The target is a DUF4440 domain-containing protein from Gammaproteobacteria. Its site combines a largely nonpolar helix face with neighboring strands and loops, and the binder is a helical miniprotein of 66 residues. All structures and binding effects described here come from computation, not from experiment.

Target sequence: MCALLLFYLLFVSGCAHEDAEVALRRQVQASIAALAEHDHSAFMDTVADDFVGPQGMDHHGASQMARLYLLRFRQIRLIAGPLDVAMADQRARVSFTAMLTGGQSGWLPDQAQAYRVDSSWRLVGEDWHMIALDWQPVAR

Starting binder: SEEIEELLETFKKPMRLLNRFGPPSFEEIYELFIGFAKENGLEKELEEYGEERTIEKLREIEEELQ

This is the structural model for those sequences.
């Protein structure tokens, strides 16, 4: 009885970290899916009010960037590779390689471009919000 | 109009970041701005602002994106 309770408490503590990471991974995938489905408001729901992007882009700038992204890439698919997740208390960093590829236009492989995506996240209650995002091309 | 001038200014920074996905042609910049104005509810203001002025301003932005 006591050994099971102690193991449970250790497992719950580790599961709390795992549950937070599971929730983060789910939120990251939902944000990627929102862009793929051209759902601007679903994507922006995950962006923190104090978000900081490249060149000092704020939350409003992120909203406008997302609109332009969706307008430009109506027929382009986003494919995300495995997520690299680093958890630190109520913060996390998530990185991955993404590929923009021709959907209905068939722009492969000459038009495919890979990007390294880096993001920072904050846990508030049970919800993860993106507080920073950057991306850079990784291949020529 | 003042709304369109403000929108043009708002358009610049996200367009600089959009260049990371490859530089757009002027025709694409124009179409993106028209779509951007519609999504911000400024279609009527854009008509009043005029195509000629819009093109002139977007050429200036294109040069700044260099």
């Amino acid at each position: 009885m006591c050994a099971l309770l102690l193991f449970y408490l250790l497992f719950v503590s580790g599961c709390a970290h795992e549950d937070a990471e599971v929730a983060l991974r789910r939120q990251v995938q939902a944000s990627i899916a929102a862009l793929a489905e051209h759902d601007h408001s679903a994507f922006m729901d995950t962006v923190a009010d104090d978000f900081v992007g490249p060149q000092g882009m704020d939350h409003h700038g992120a909203s406008q960037m997302a609109r332009l992204y969706l307008l430009r890439f109506r027929q382009i698919r986003l494919i995300a590779g495995p997520l690299d997740v680093a958890m630190a208390d109520q913060r996390a960093r998530v990185s991955f390689t993404a590929m923009l590829t021709g959907g209905q236009s068939g722009w492969l492989p000459d038009q495919a471009q890979a990007y390294r995506v880096d993001s920072s996240w904050r846990l508030v209650g049970e919800d993860w919000h993106m507080i920073a995002l950057d991306w850079q091309p990784v291949a020529r | 109009s003042e709304e369109i001038e403000e929108l043009l200014e708002t358009f610049k920074k996200p367009m600089r970041l959009l260049n990371r996905f490859g530089p757009p042609s002027f025709e694409e910049i124009y179409e993106l701005f028209i779509g951007f104005a519609k999504e911000n509810g400024l279609e009527k203001e854009l008509e009043e602002y005029g195509e000629e002025r819009t093109i002139e301003k977007l050429r200036e932005i294109e040069e700044e994106l260099q």

Each step edits the template, meaning the best design so far. Edited positions always belong to the binder.

The first step is R16K+L17V, in helix 1. R16 only grazes the target's Q55, while L17 rests against its P54, Q55, M57, M65 and W135. The pair comes out ahead in the prediction and becomes the template. K16 remains peripheral, and V17 keeps every partner except Q55. A smaller nonpolar side chain appears to be tolerated, but neither edit can be credited separately.

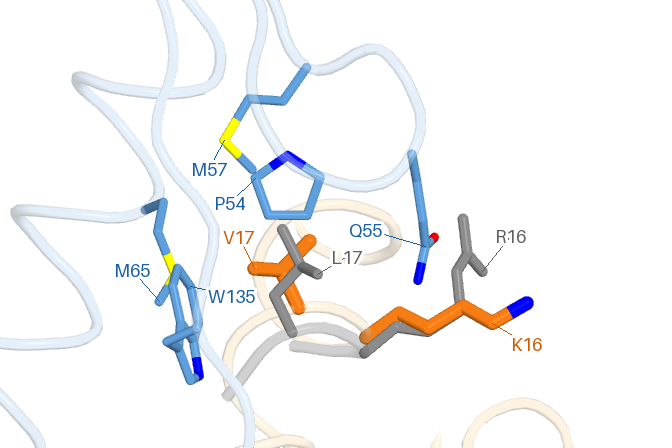
R16K+L17V beside the target's P54, Q55, M57, M65 and W135, with old side chains gray, new ones orange and target residues blue. Throughout, dashed lines are the polar contacts of just the one model drawn; a bond that most other predictions lack is treated as absent in the text.

Next comes R20F+E28P. R20, in helix 1, lies against the target's P54 and W135, forms a salt bridge with D134 and hydrogen-bonds to the W135 backbone. E28, in helix 2, pairs with the target's R72. The result is a large predicted loss. The binder adopts a different pose, where F20 has no stable partner and P28 meets the target's V138. Both salt bridges are gone, and proline may also disturb the helix.

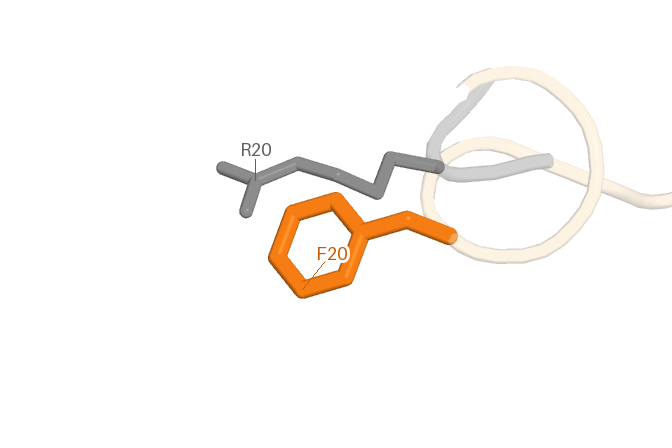
R20F, with the old binder laid onto the new pose and no target residue near enough to draw.

L18E changes a helix 1 leucine that sits against the target's L68, Y69 and R72, with a backbone hydrogen bond to R72. It is predicted to impair binding severely, and no reliable pose emerges. Burying a carboxylate among nonpolar groups is the likely cost.

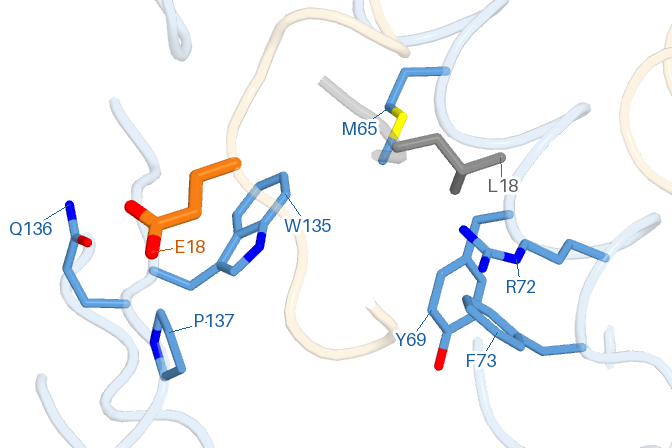
L18E laid onto the earlier pose, near the target's M65, Y69, R72, F73 and W135.

E28K reverses the charge of the glutamate paired with the target's R72. Predicted affinity decreases sharply, and the binder cannot be placed with confidence. Lysine plausibly turns an attraction into a repulsion.

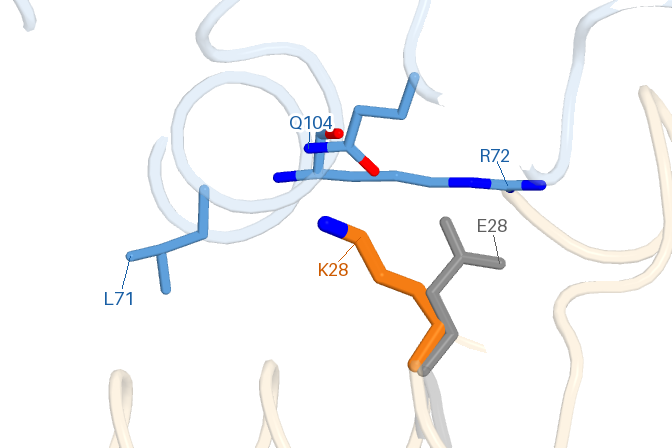
E28K laid onto the earlier pose, near the target's L71, R72 and Q104.

V17L+L32I+E39D touches both helices. V17 contacts the target's P54, M57, M65 and W135. In helix 2, L32 lies on the target's L71 and R72, and E39 meets L71 and forms a salt bridge with R67. The prediction is essentially unchanged, so the template stays. L17 keeps the same partners, I32 adds L68, and D39 retains the bridge but loses L71. The binder's F21 also loses a backbone hydrogen bond to the target's Y115. These conservative edits may be individually neutral or may offset one another.

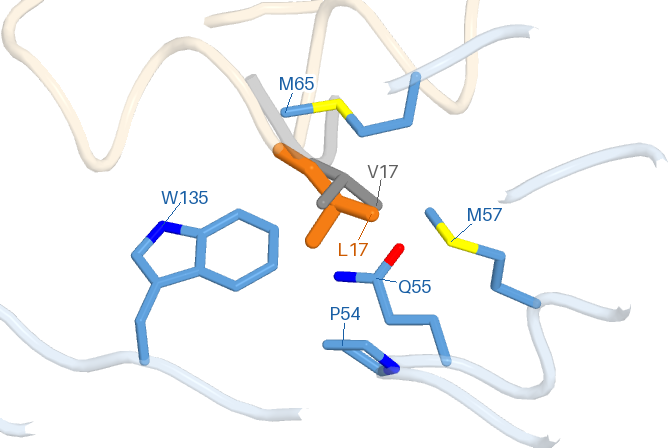
V17L beside the target's P54, Q55, M57, M65 and W135.

In P14G+P24M+I55K, the helix 1 proline sits against the target's Q64, M65 and L68, the loop proline just brushes R72, and I55, in helix 4, has no lasting target contact. The modelled interface improves, and all three edits enter the template. G14 makes little contact, M24 lies against R72, and K55 stays off the interface. The binder's T10 and F36 gain the target's Q64 and L71 respectively, while its K13 and M15 lose their hold on Q55 and L68. Removing a proline may let helix 1 settle differently, and methionine offers R72 more surface, but the contributions are not separated.

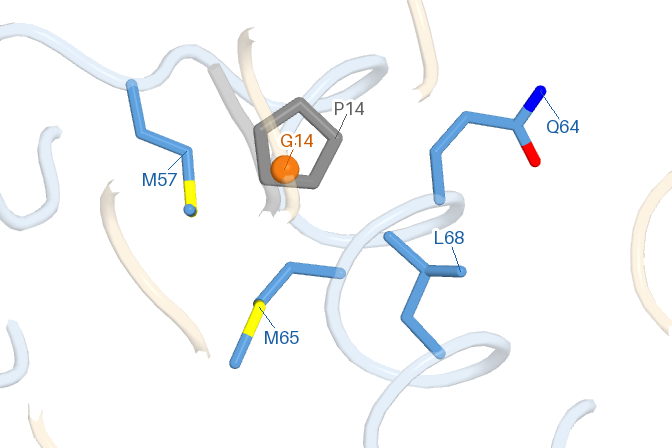
P14G beside the target's M57, Q64, M65 and L68.

F21Y adds a hydroxyl to a helix 1 ring enclosed by the target's Y69, F73, L100, Y115 and W135. The variant comes out far behind in the prediction. Y21 hydrogen-bonds to W135 but loses Y69 and L100, and the binder's R20 loses its bridge to the target's D134. The pocket seems unable to take the polar tip without displacing the ring.

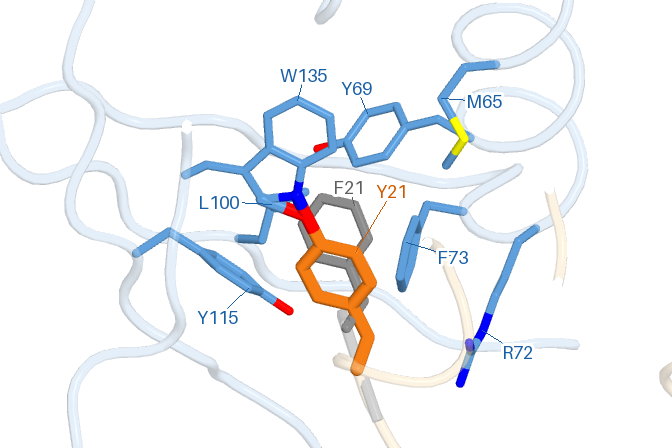
F21Y among the target's Y69, F73, L100, Y115 and W135.

L32I is now tried alone, on a leucine that touches the target's L68, L71 and R72. Predicted binding holds about level, and the template keeps leucine. I32 gives up L68, while the binder's P23 gains a backbone hydrogen bond to R72. Either isomer apparently covers this patch adequately.

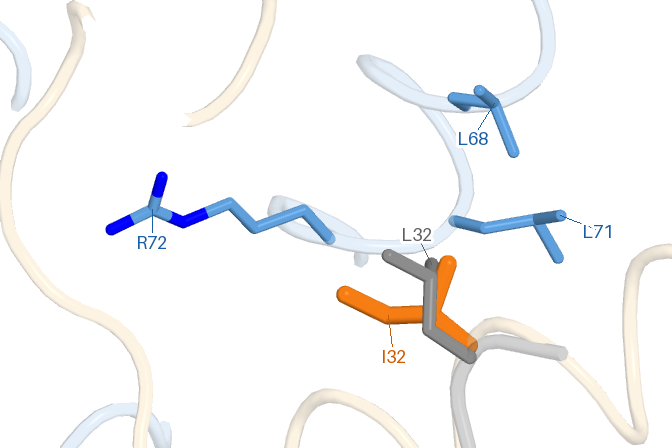
L32I beside the target's L68, L71 and R72.

F21G removes the side chain from the pocket around the target's F73, L100 and W135. The modelled interface deteriorates greatly. G21 merely skims the target's Y115 and P137, and the binder's G22 loses its backbone hydrogen bond to R72. An unfilled pocket is the probable cause, perhaps compounded by glycine's flexibility.

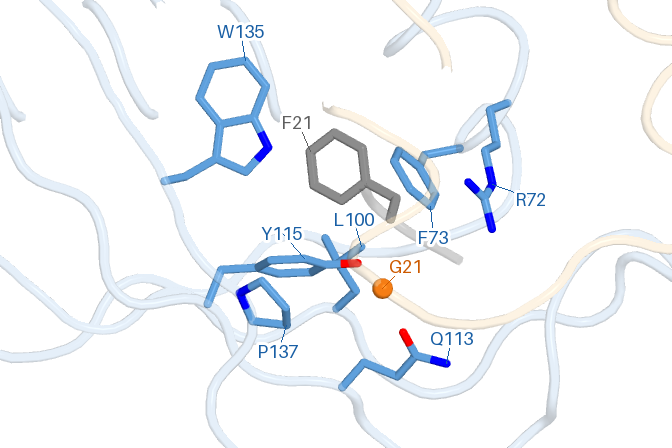
G21 and the phenylalanine it replaces in F21G, near the target's F73, L100, Y115, W135 and P137.

The next step is L18N+E28D+L32Y. L18 contacts the target's M65, L68, Y69 and R72, and L32 its L68, L71 and R72. In this template, E28 rests against the target's W107 instead of pairing with R72. A heavy predicted loss follows, with no dependable pose. Polar asparagine at 18 is a suspect, given L18E, but the shorter acid and the bulky tyrosine could also contribute.

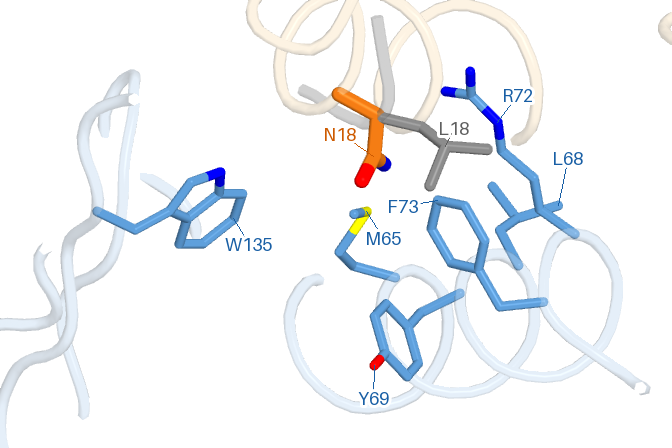
L18N laid onto the earlier pose, near the target's M65, L68, Y69 and R72.

G22A+E28H alters the loop glycine whose backbone bonds to the target's R72, along with the glutamate beside W107. Predicted affinity decreases steeply, again without a trustworthy pose. Glycine may permit a turn that alanine strains, although losing the acid at 28 could suffice.

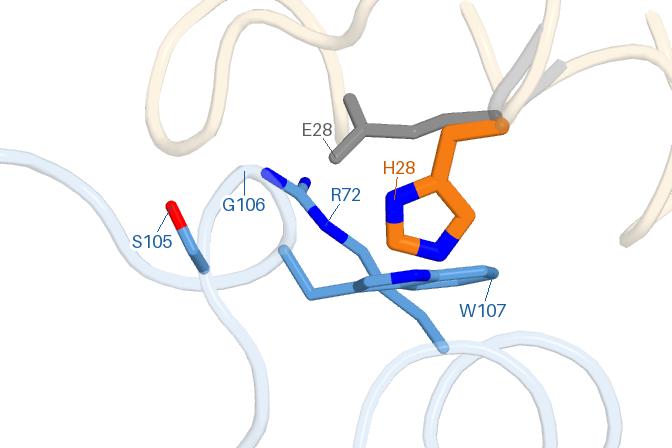
E28H laid onto the earlier pose, near the target's R72, S105, G106 and W107.

R20I replaces the arginine that touches the target's P54 and bonds to D134 and the W135 backbone. It comes out behind in the prediction. The pose shifts, I20 moves against the target's Y69, F73 and Y115, and the binder's L18 and F21 lose R72 and Y69 respectively. The arginine's polar bonds probably help hold helix 1 in register.

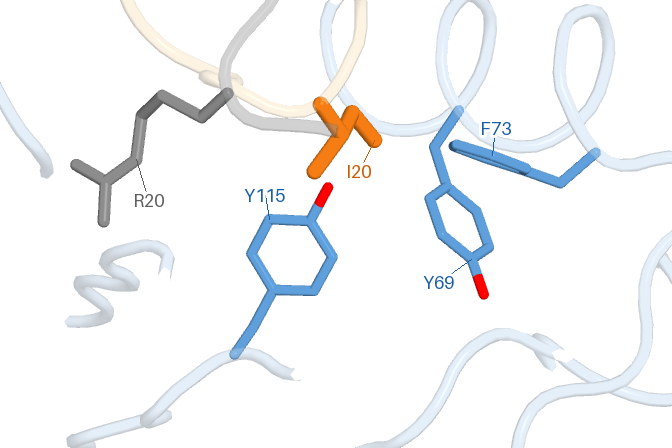
R20I, with the old binder laid onto the new pose, near the target's Y69, F73 and Y115.

E28Y puts an aromatic ring where glutamate meets the target's W107. It is predicted to impair binding greatly. Y28 touches both W107 and R72 and hydrogen-bonds to the R72 backbone, so the contacts do not explain the loss. The missing negative charge may matter more.

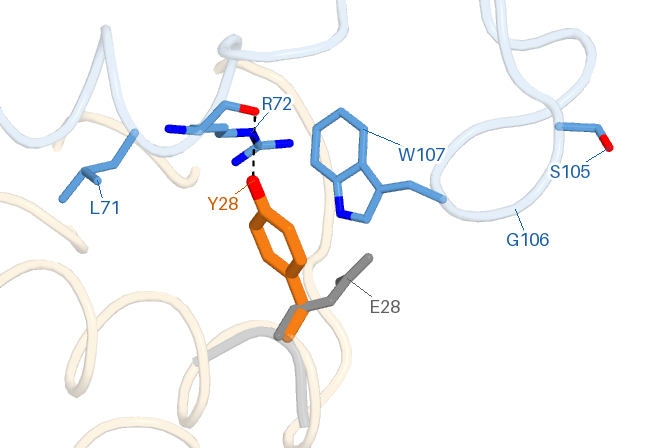
E28Y beside the target's L71, R72 and W107.

V17I+F21V+E28R edits the valine on the target's P54, M57, M65 and W135, the phenylalanine in the aromatic pocket, and the glutamate by W107. The modelled interface deteriorates badly. I17 keeps only M65 and W135, V21 reaches only F73, and R28 stays on W107. The binder's R20 also loses its bridge to the target's D134. An underfilled pocket and a reversed charge are both plausible causes.

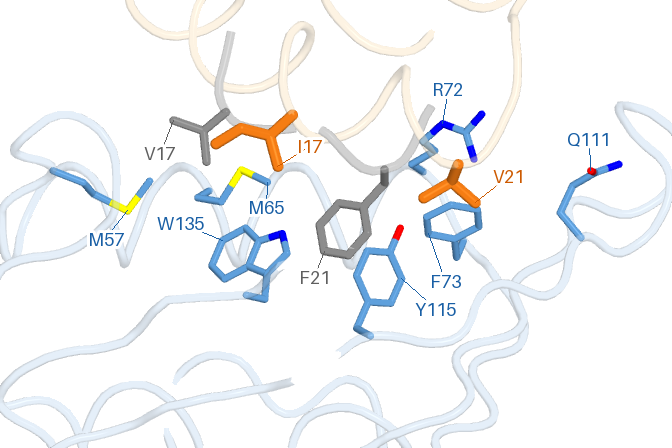
F21V and V17I near the target's M57, M65, F73, Y115 and W135.

E28F exchanges the glutamate next to the target's W107 for a wholly nonpolar ring. This brings a large predicted loss. F28 lies against the target's R72, which suggests, as with tyrosine, that packing cannot stand in for the acid.

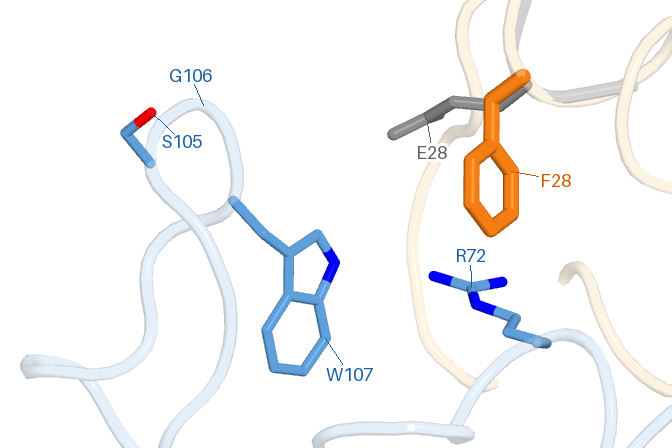
E28F near the target's R72, S105, G106 and W107.

V17L, on its own, restores the starting leucine where valine touches the target's P54, M57, M65 and W135. Predicted affinity increases, and this becomes the template. L17 trades M57 for Q55, while the binder's F21 and E39 lose their polar bonds to the target's Y115 and R67. Leucine's reach and helix preference may help. Yet valine was part of an earlier predicted gain, and leucine was part of a neutral combination, so the advantage may depend on the accompanying residues.

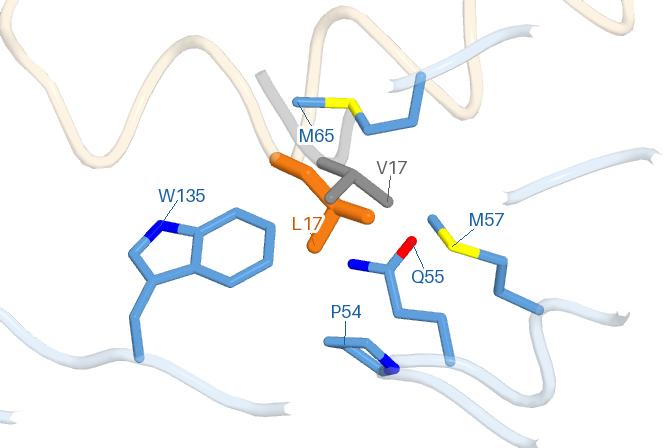
V17L next to the target's P54, Q55, M57, M65 and W135.

F21M places a flexible chain where the ring contacts the target's Y69, F73, L100, Y115 and W135. The prediction barely moves, and phenylalanine stays. M21 reaches all the same partners, though the binder's R20 no longer lies against W135. The pocket appears to need nonpolar bulk more than aromaticity.

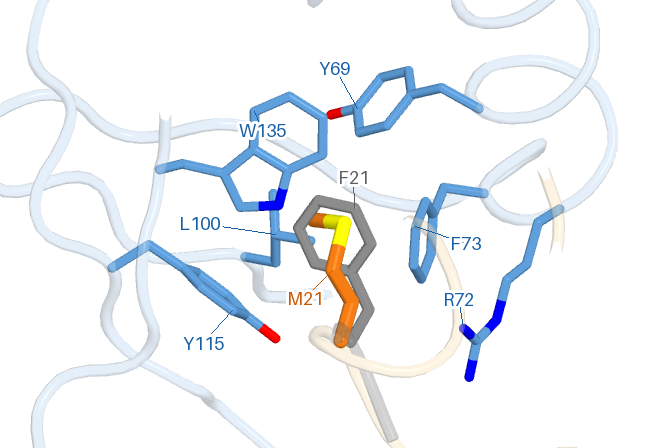
F21M among the target's Y69, F73, L100, Y115 and W135.

The best design overall carries P14G+R16K+P24M+I55K, with position 17 back at leucine. It comes out far ahead of the start in the prediction, and its interface is modelled with confidence.

Final binder: SEEIEELLETFKKGMKLLNRFGPMSFEEIYELFIGFAKENGLEKELEEYGEERTKEKLREIEEELQ

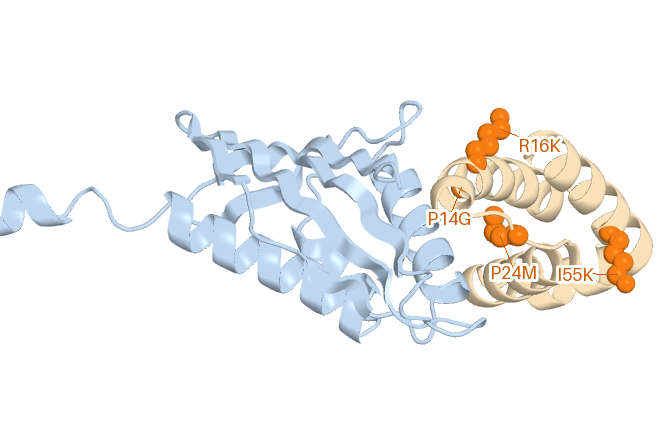
The final complex, with the target pale blue, the binder pale orange and side chains that differ from the start as orange spheres.

Against this target, the predictions favor a nonpolar core on binder helix 1: leucine at 17 against the target's P54, M65 and W135, leucine at 18 against M65, L68 and R72, and phenylalanine or methionine at 21 in the pocket around F73 and L100. They favor arginine at 20 for the target's D134 and W135 backbone, and glutamate at 28, although it makes no steady contact in the final model. Binder position 32 accepts leucine or isoleucine, and the binder's F11 and F36 help cover the target's helix. Glycine at 14 and methionine at 24 are supported only as part of a group, and the need for glycine at 22 is not tested alone. The predictions disfavor polar residues at 18, tyrosine or a very small residue at 21, nonpolar replacements at 20, and positive or aromatic side chains at 28.